# A minibinder on the helix and strand edge of a bacterial DsrE family protein

The binder covered a largely nonpolar patch on a bacterial DsrE family protein, formed by a helix near the C-terminus and the neighbouring strands, with charged residues around the rim. All structures here were modelled, and every gain, loss or lack of change is a computed estimate rather than a measurement.

Target sequence: MTNKVLIALSCGTNNTNRSTRGFHLATVAHKEGKEVTMFLLDEAVYLAKEGLIEHVRAATGDVADDLLTYLQAHEVPILVCTPCAKARRIAEEDLIEGAKMAPATELIRLSCESAVISL

Starting binder, 80 residues: SSEEDEINERARGEVFAREVRFVMEDEEERRDLEELLQEMPDEPFENFVDMFMRYAPEEGFSAEMQERAREMIRKREESS

This is the structural model for those sequences.
Amino acid sequence: MTNKVLIALSCGTNNTNRSTRGFHLATVAHKEGKEVTMFLLDEAVYLAKEGLIEHVRAATGDVADDLLTYLQAHEVPILVCTPCAKARRIAEEDLIEGAKMAPATELIRLSCESAVISL
Amino acid sequence: SSEEDEINERARGEVFAREVRFVMEDEEERRDLEELLQEMPDEPFENFVDMFMRYAPEEGFSAEMQERAREMIRKREESS
């Protein structure tokens, strides 16, 4: 039985309800004592770029920026798909604090080792 | 399960399979994946089988990995 949870988020500003839900589930899992990692793919990589997440809000009123602050304060890893970021001209120095680039093989490894929620 | 659960399960499968196929299309990344799988313990390897190899069993994987996957499937069917 694994204590690991992987949140694989593919939506960013193109689906603010799903992107905010991804951050919310990560905070819930962490509060429940799980070993949480977020992995941002596709449009979600923009959420790791300085200044963009503050514009993301779910219909329920949850604000992704507040949820991100929680994850950063608790040092929950936030991984950014390297090819996705390169395709969008996001360099490692453009990333918010606590986020870092990771390859697809890392996503595969984490997916095999974790309970996975993909949004 | 709920409609939300079904959507999440479908998205999980689609993203995982896409990323595996992406890796398999590049020779260097394919080699990295093979090394990962060779060193992978049985439990996570069985998860890889369940998420991908069951549905694309022969595409691009070494004979050794394919045999390991078949053995995992066989053992699970026997033990439930």

The starting design served as the first lead. Each trial was made from, and compared with, the current lead.

## Trial 1

Glu3Met/Phe16Val was predicted to bind more weakly. Binder Phe16, in helix 1, had rested against target Ile108, Ser111 and Cys112, whereas valine only grazed Ser111. Position 3 had no stable target contact either way, so losing the ring was the likelier cause.

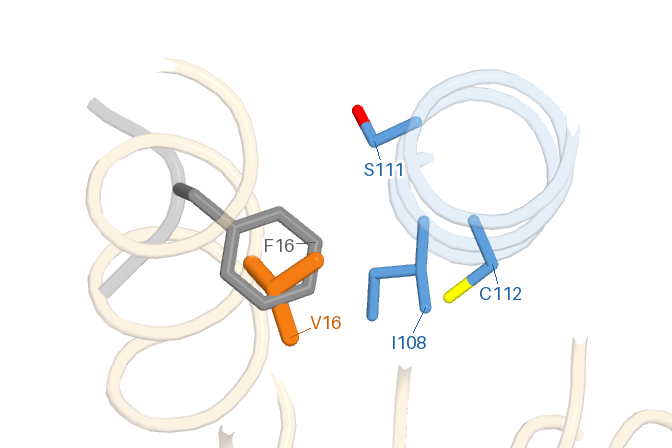
Phe16Val beside target Ile108, Ser111 and Cys112, with the old side chain gray, the new one orange and target residues blue. Dashes in these pictures mark polar contacts in a single prediction; the discussion ignores those that don't recur across predictions.

## Trial 2

Phe16Val/Met51Phe underperformed in silico. Valine again made only marginal contact. In helix 3, binder Met51 had lain against target Ser111 and Cys112, but the stiffer phenylalanine found no lasting contact. Both replacements thus thinned the packing on the same patch.

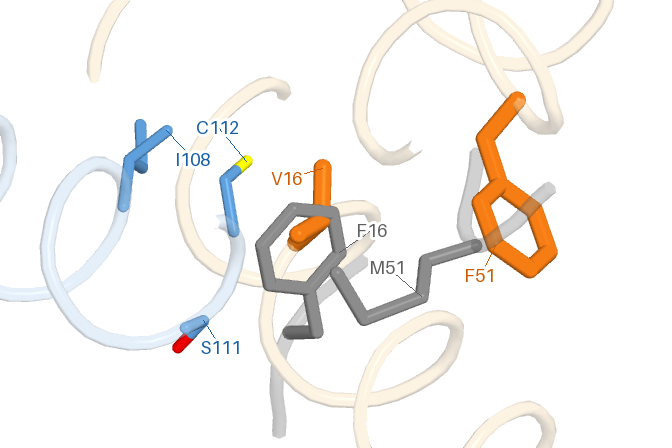
Phe16Val and Met51Phe near target Ile108, Ser111 and Cys112.

## Trial 3

With Phe16Tyr/Phe22Val, predicted binding was weaker. The tyrosine brushed the target's helix and strands without settling, perhaps because its hydroxyl suited the nonpolar surface poorly. Further along helix 1, valine lost the contact that binder Phe22 had made with target Pro83.

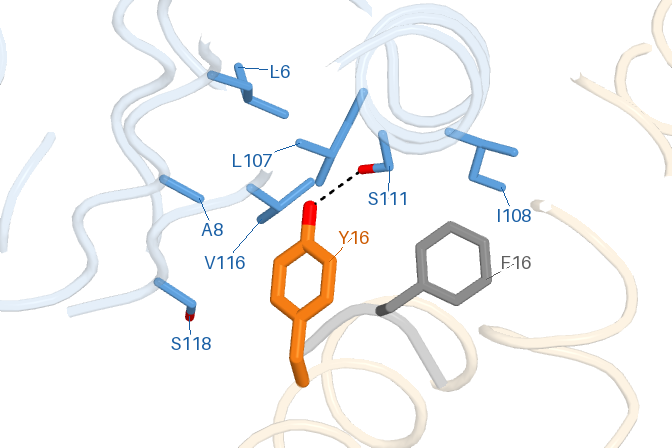
Phe16Tyr among target Ala8, Leu107, Ile108, Ser111, Val116 and Ser118.

## Trial 4

Phe16Glu/Pro44Gly underperformed badly in silico, and no reliable complex emerged. Glutamate brought a charge to the position facing target Ile108, while glycine removed the helix 3 proline that had met target Cys112 and Glu113. Either could have undermined the fit.

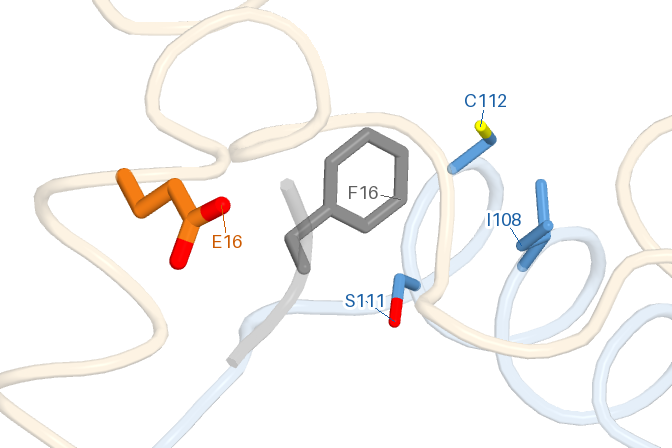
Phe16Glu laid onto the earlier design's pose, with target Ile108, Ser111 and Cys112.

## Trial 5

Glu19Tyr/Asn47His was predicted to bind more weakly. Tyrosine kept the glutamate's contacts with target Leu41 and Leu107 and added Cys81 and Ala104, but binder Phe16 lost its packing, possibly through crowding. Histidine stayed against target Cys112 without the hydrogen bond that binder Asn47 had made to its backbone.

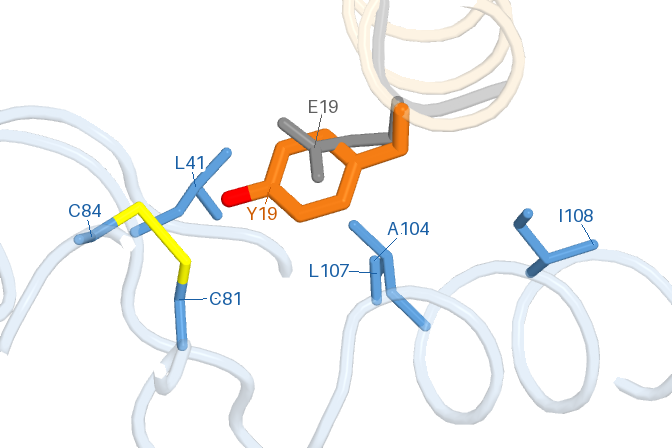
Glu19Tyr with target Leu41, Cys81, Ala104 and Leu107.

## Trial 6

Predicted binding was far weaker for Phe22Tyr/Leu36Gln, which could not be placed with confidence. Binder Phe22 had sat on target Pro83, and binder Leu36, in helix 2, on target Arg109. Both replacements made nonpolar contact residues more polar, which may have been the problem.

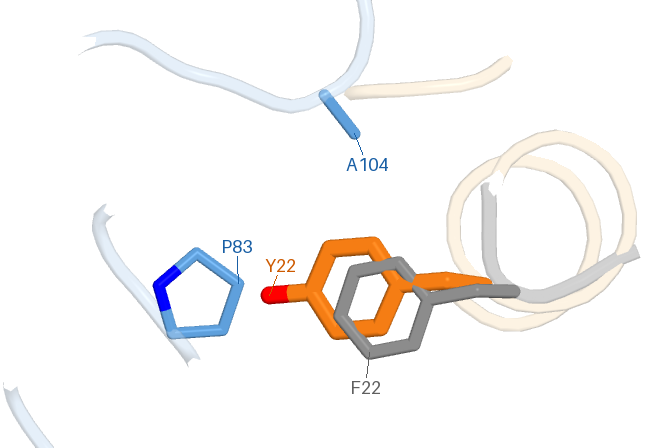
Phe22Tyr beside target Pro83 and Ala104.

## Trial 7

Ala11Thr/Asp42Pro outperformed the starting design in silico and became the current lead. The contacts did not explain the gain. Threonine merely skimmed target Ser118, as alanine had, and binder position 42 remained off the interface. Binder Phe16 even loosened from target Ile108 and Cys112, and binder Glu19 left target Leu41. Proline might have steadied the beginning of helix 3, but that is conjecture.

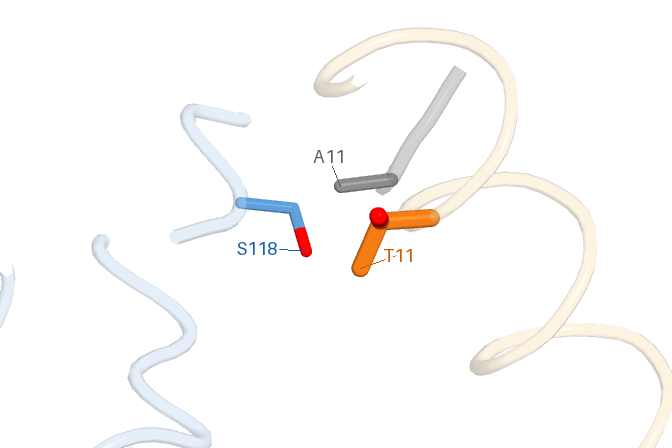
Ala11Thr next to target Ser118.

## Trial 8

Val15Ile/Pro57Glu left predicted binding essentially unchanged and was not kept. The longer isoleucine in helix 1 settled against target Leu41, which valine had only grazed, while binder position 57 stayed clear of the target. The added packing brought no evident net benefit.

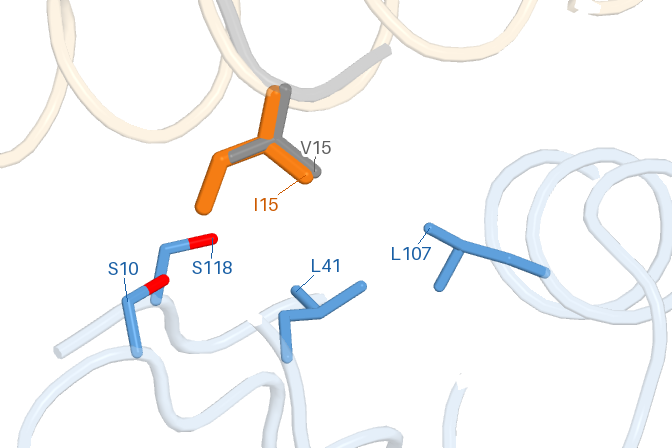
Val15Ile with target Ser10, Leu41, Leu107 and Ser118.

## Trial 9

Arg18Glu/Glu25Ala was predicted to bind much more weakly, with no dependable binding mode. Binder Arg18 had formed a salt bridge with target Asp42, whereas binder Glu25 had no regular partner on the target. Reversing the charge opposite the aspartate was the more plausible cause.

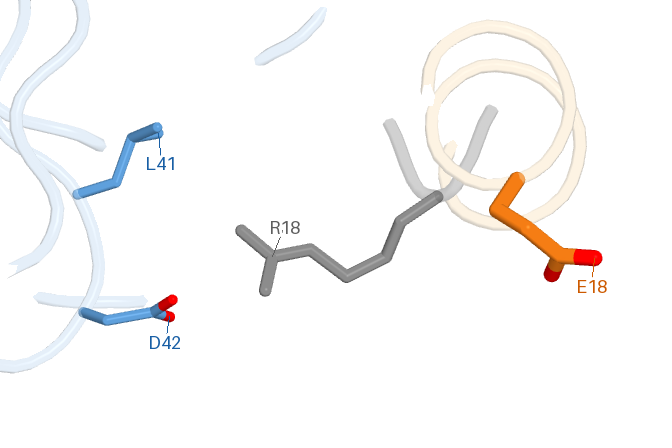
Arg18Glu near target Leu41 and Asp42.

## Trial 10

Glu4Gln/Phe22Trp underperformed the current lead by a wide margin in silico. Neutral glutamine gave up the salt bridge between binder Glu4 and target Arg21. Tryptophan still lay on target Pro83, and binder Val15 gained contact with target Leu41. The lost charge pair and the bulkier ring could both have contributed.

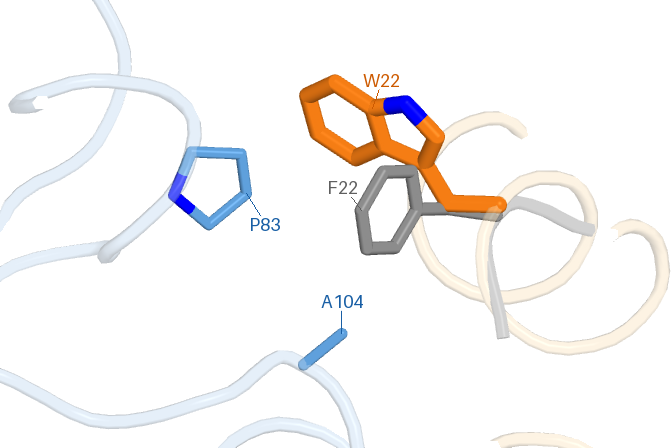
Phe22Trp with target Pro83 and Ala104.

## Trial 11

For Val23Glu/Met51Tyr, binding was predicted to be much weaker, and the binder's placement was uncertain. Binder Val23 had nestled among target Ala104, Thr105 and Ile108, where burying a carboxylate would probably be costly. Tyrosine also put a rigid ring where flexible Met51 had met the target helix.

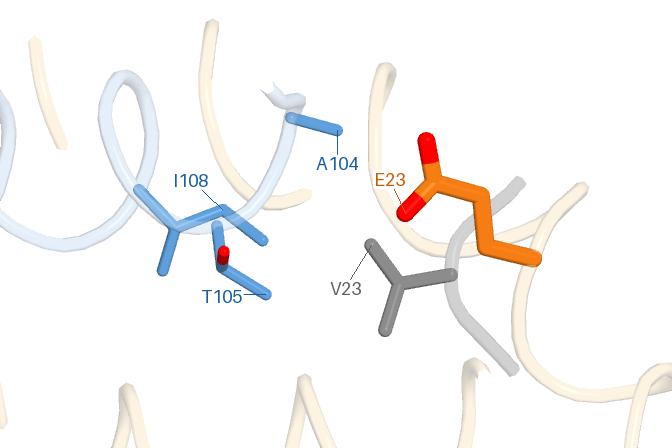
Val23Glu laid onto the earlier design's pose, with target Ala104, Thr105 and Ile108.

## Trial 12

Asn8Asp/Glu19Arg underperformed in silico. Arginine kept the glutamate's contact with target Leu107, left Ala104 and formed a salt bridge with target Asp42. Binder Arg18 lost its own bridge to that aspartate, so one pairing apparently just displaced another. The new binder Asp8 lacked asparagine's faint contact with target Ser118 and Leu119.

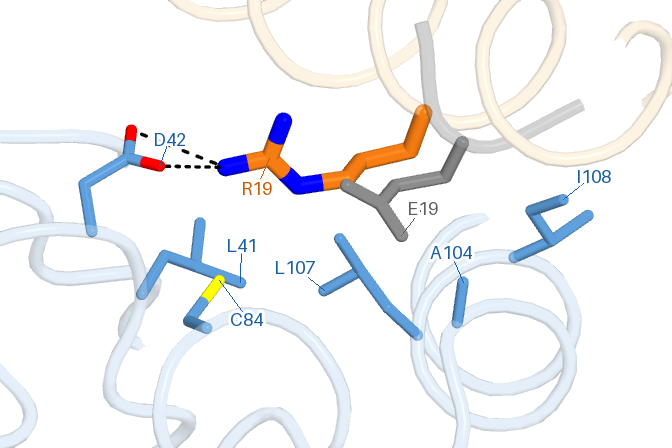
Glu19Arg with target Asp42, Ala104 and Leu107.

## Trial 13

Glu4Asn/Asp5Ser was predicted to bind more weakly. Both acids lay in the binder's N-terminal loop, but only Glu4 had engaged the target, and its salt bridge to Arg21 disappeared. That loss seemed the likeliest cause, and renewed packing of binder Phe16 on target Ile108 and Cys112 did not compensate.

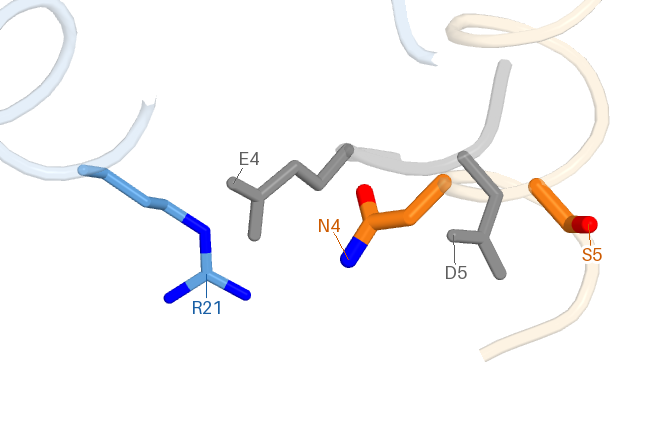
Glu4Asn and Asp5Ser near target Arg21.

## Trial 14

Phe16Val/Leu33Phe underperformed severely in silico and gave no trustworthy complex. Binder Phe16 touched the target only lightly in the current lead, while binder Leu33 reached from helix 2 onto target Ile108. A ring may have been too bulky there, although shrinking position 16 could also have mattered.

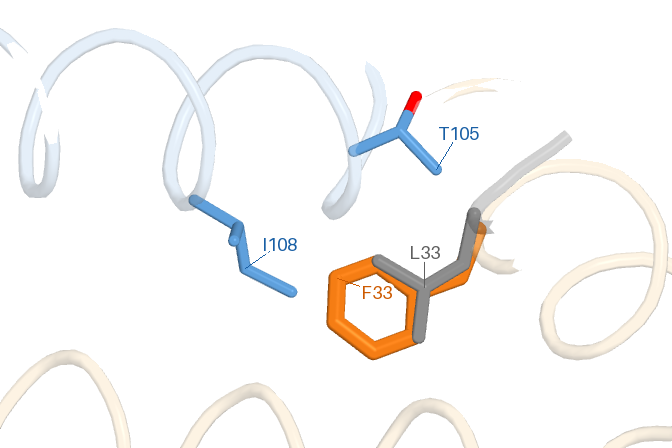
Leu33Phe beside target Thr105 and Ile108.

## Trial 15

Predicted binding weakened sharply with Leu33Ala/Pro44Ile, and the model found no convincing arrangement. Alanine was probably too short to cover target Ile108 as leucine had. Isoleucine removed the backbone restraint of binder Pro44, which had adjoined target Cys112 and Glu113. Their effects could not be separated.

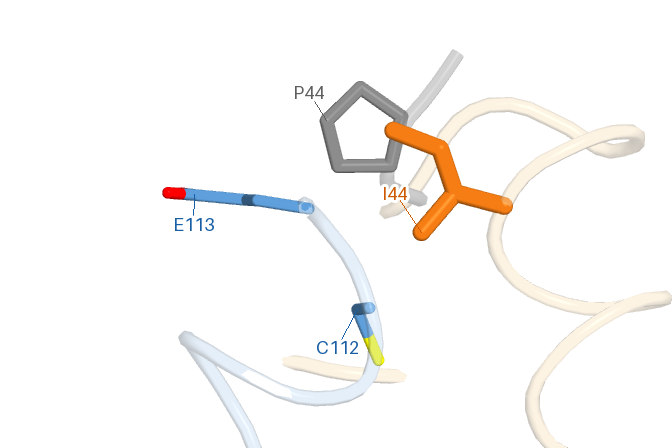
Pro44Ile near target Cys112 and Glu113.

## Trial 16

Glu19Ala/Gln66Met was predicted to bind more tightly and became the current lead. Binder Glu19 had lain against target Ala104 and Leu107 without a salt bridge, whereas alanine rested on target Ile108. Removing a long, charged side chain from this nonpolar spot plausibly helped, consistent with the poorer tyrosine and arginine variants. Position 66, in helix 4, made no stable target contact, though an indirect contribution remained possible.

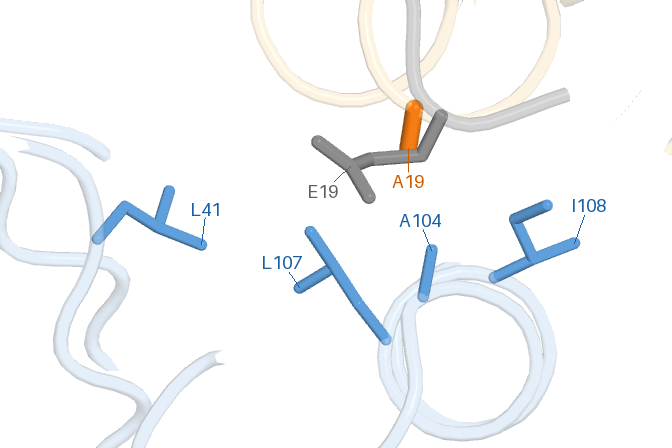
Glu19Ala with target Leu41, Ala104, Leu107 and Ile108.

## Trial 17

Phe16Val/Phe22Met was predicted to bind far more weakly. Contact at position 16 stayed slight, while methionine kept target Ala104 but lost Pro83, suggesting that the ring had helped seat the binder. The binder shifted, its Arg12 gaining hydrogen bonds to the backbone of target Ser111 and Ser114, while its Pro44 and Asn47 lost their packing on target Cys112.

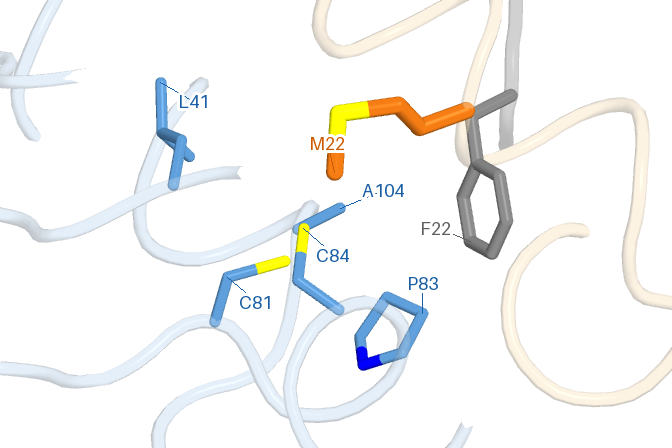
Phe22Met with target Pro83 and Ala104.

## What the target wants from a binder

The best design came from trial 16 and carried Ala11Thr/Glu19Ala/Asp42Pro/Gln66Met. It far outperformed the starting design in silico, with a confidently modelled interface.

Final binder: SSEEDEINERTRGEVFARAVRFVMEDEEERRDLEELLQEMPPEPFENFVDMFMRYAPEEGFSAEMMERAREMIRKREESS

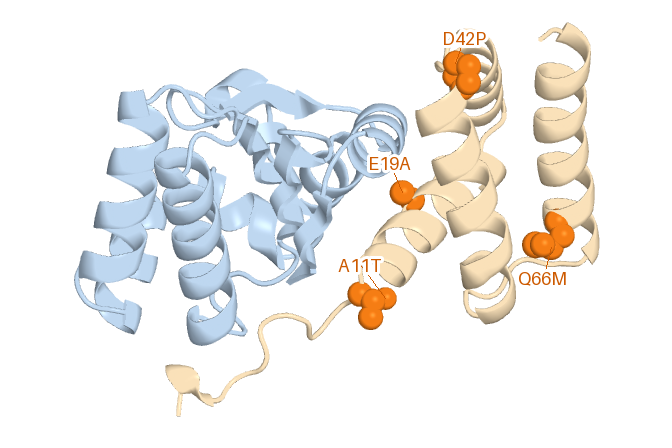
The final complex, with the target pale blue, the binder pale orange and side chains that differ from the start as orange spheres.

The predictions favored nonpolar cover for the target helix. Binder Ala19, Val20, Val23, Leu33 and Phe48 surrounded target Ile108, while binder Met40, Pro44, Asn47, Phe48 and Met51 enclosed target Cys112, with Asn47 hydrogen bonding to its backbone. Binder Phe22 covered target Pro83 and Ala104, binder Leu36 met target Arg109, and binder Arg12 lay on target Val116. At the rim, the models favored binder Arg18 opposite target Asp42. They also favored keeping Glu4, although its bridge to target Arg21 was not evident in the final model.

Because replacements came in pairs, preferences at single positions remain inferences. The predictions favored a small side chain at binder position 19, phenylalanine at 16 and 22, leucine at 33 and proline at 44. They argued against charge at 16 or 23, a polar residue at 36, aromatic rings at 51 and an acid facing target Asp42.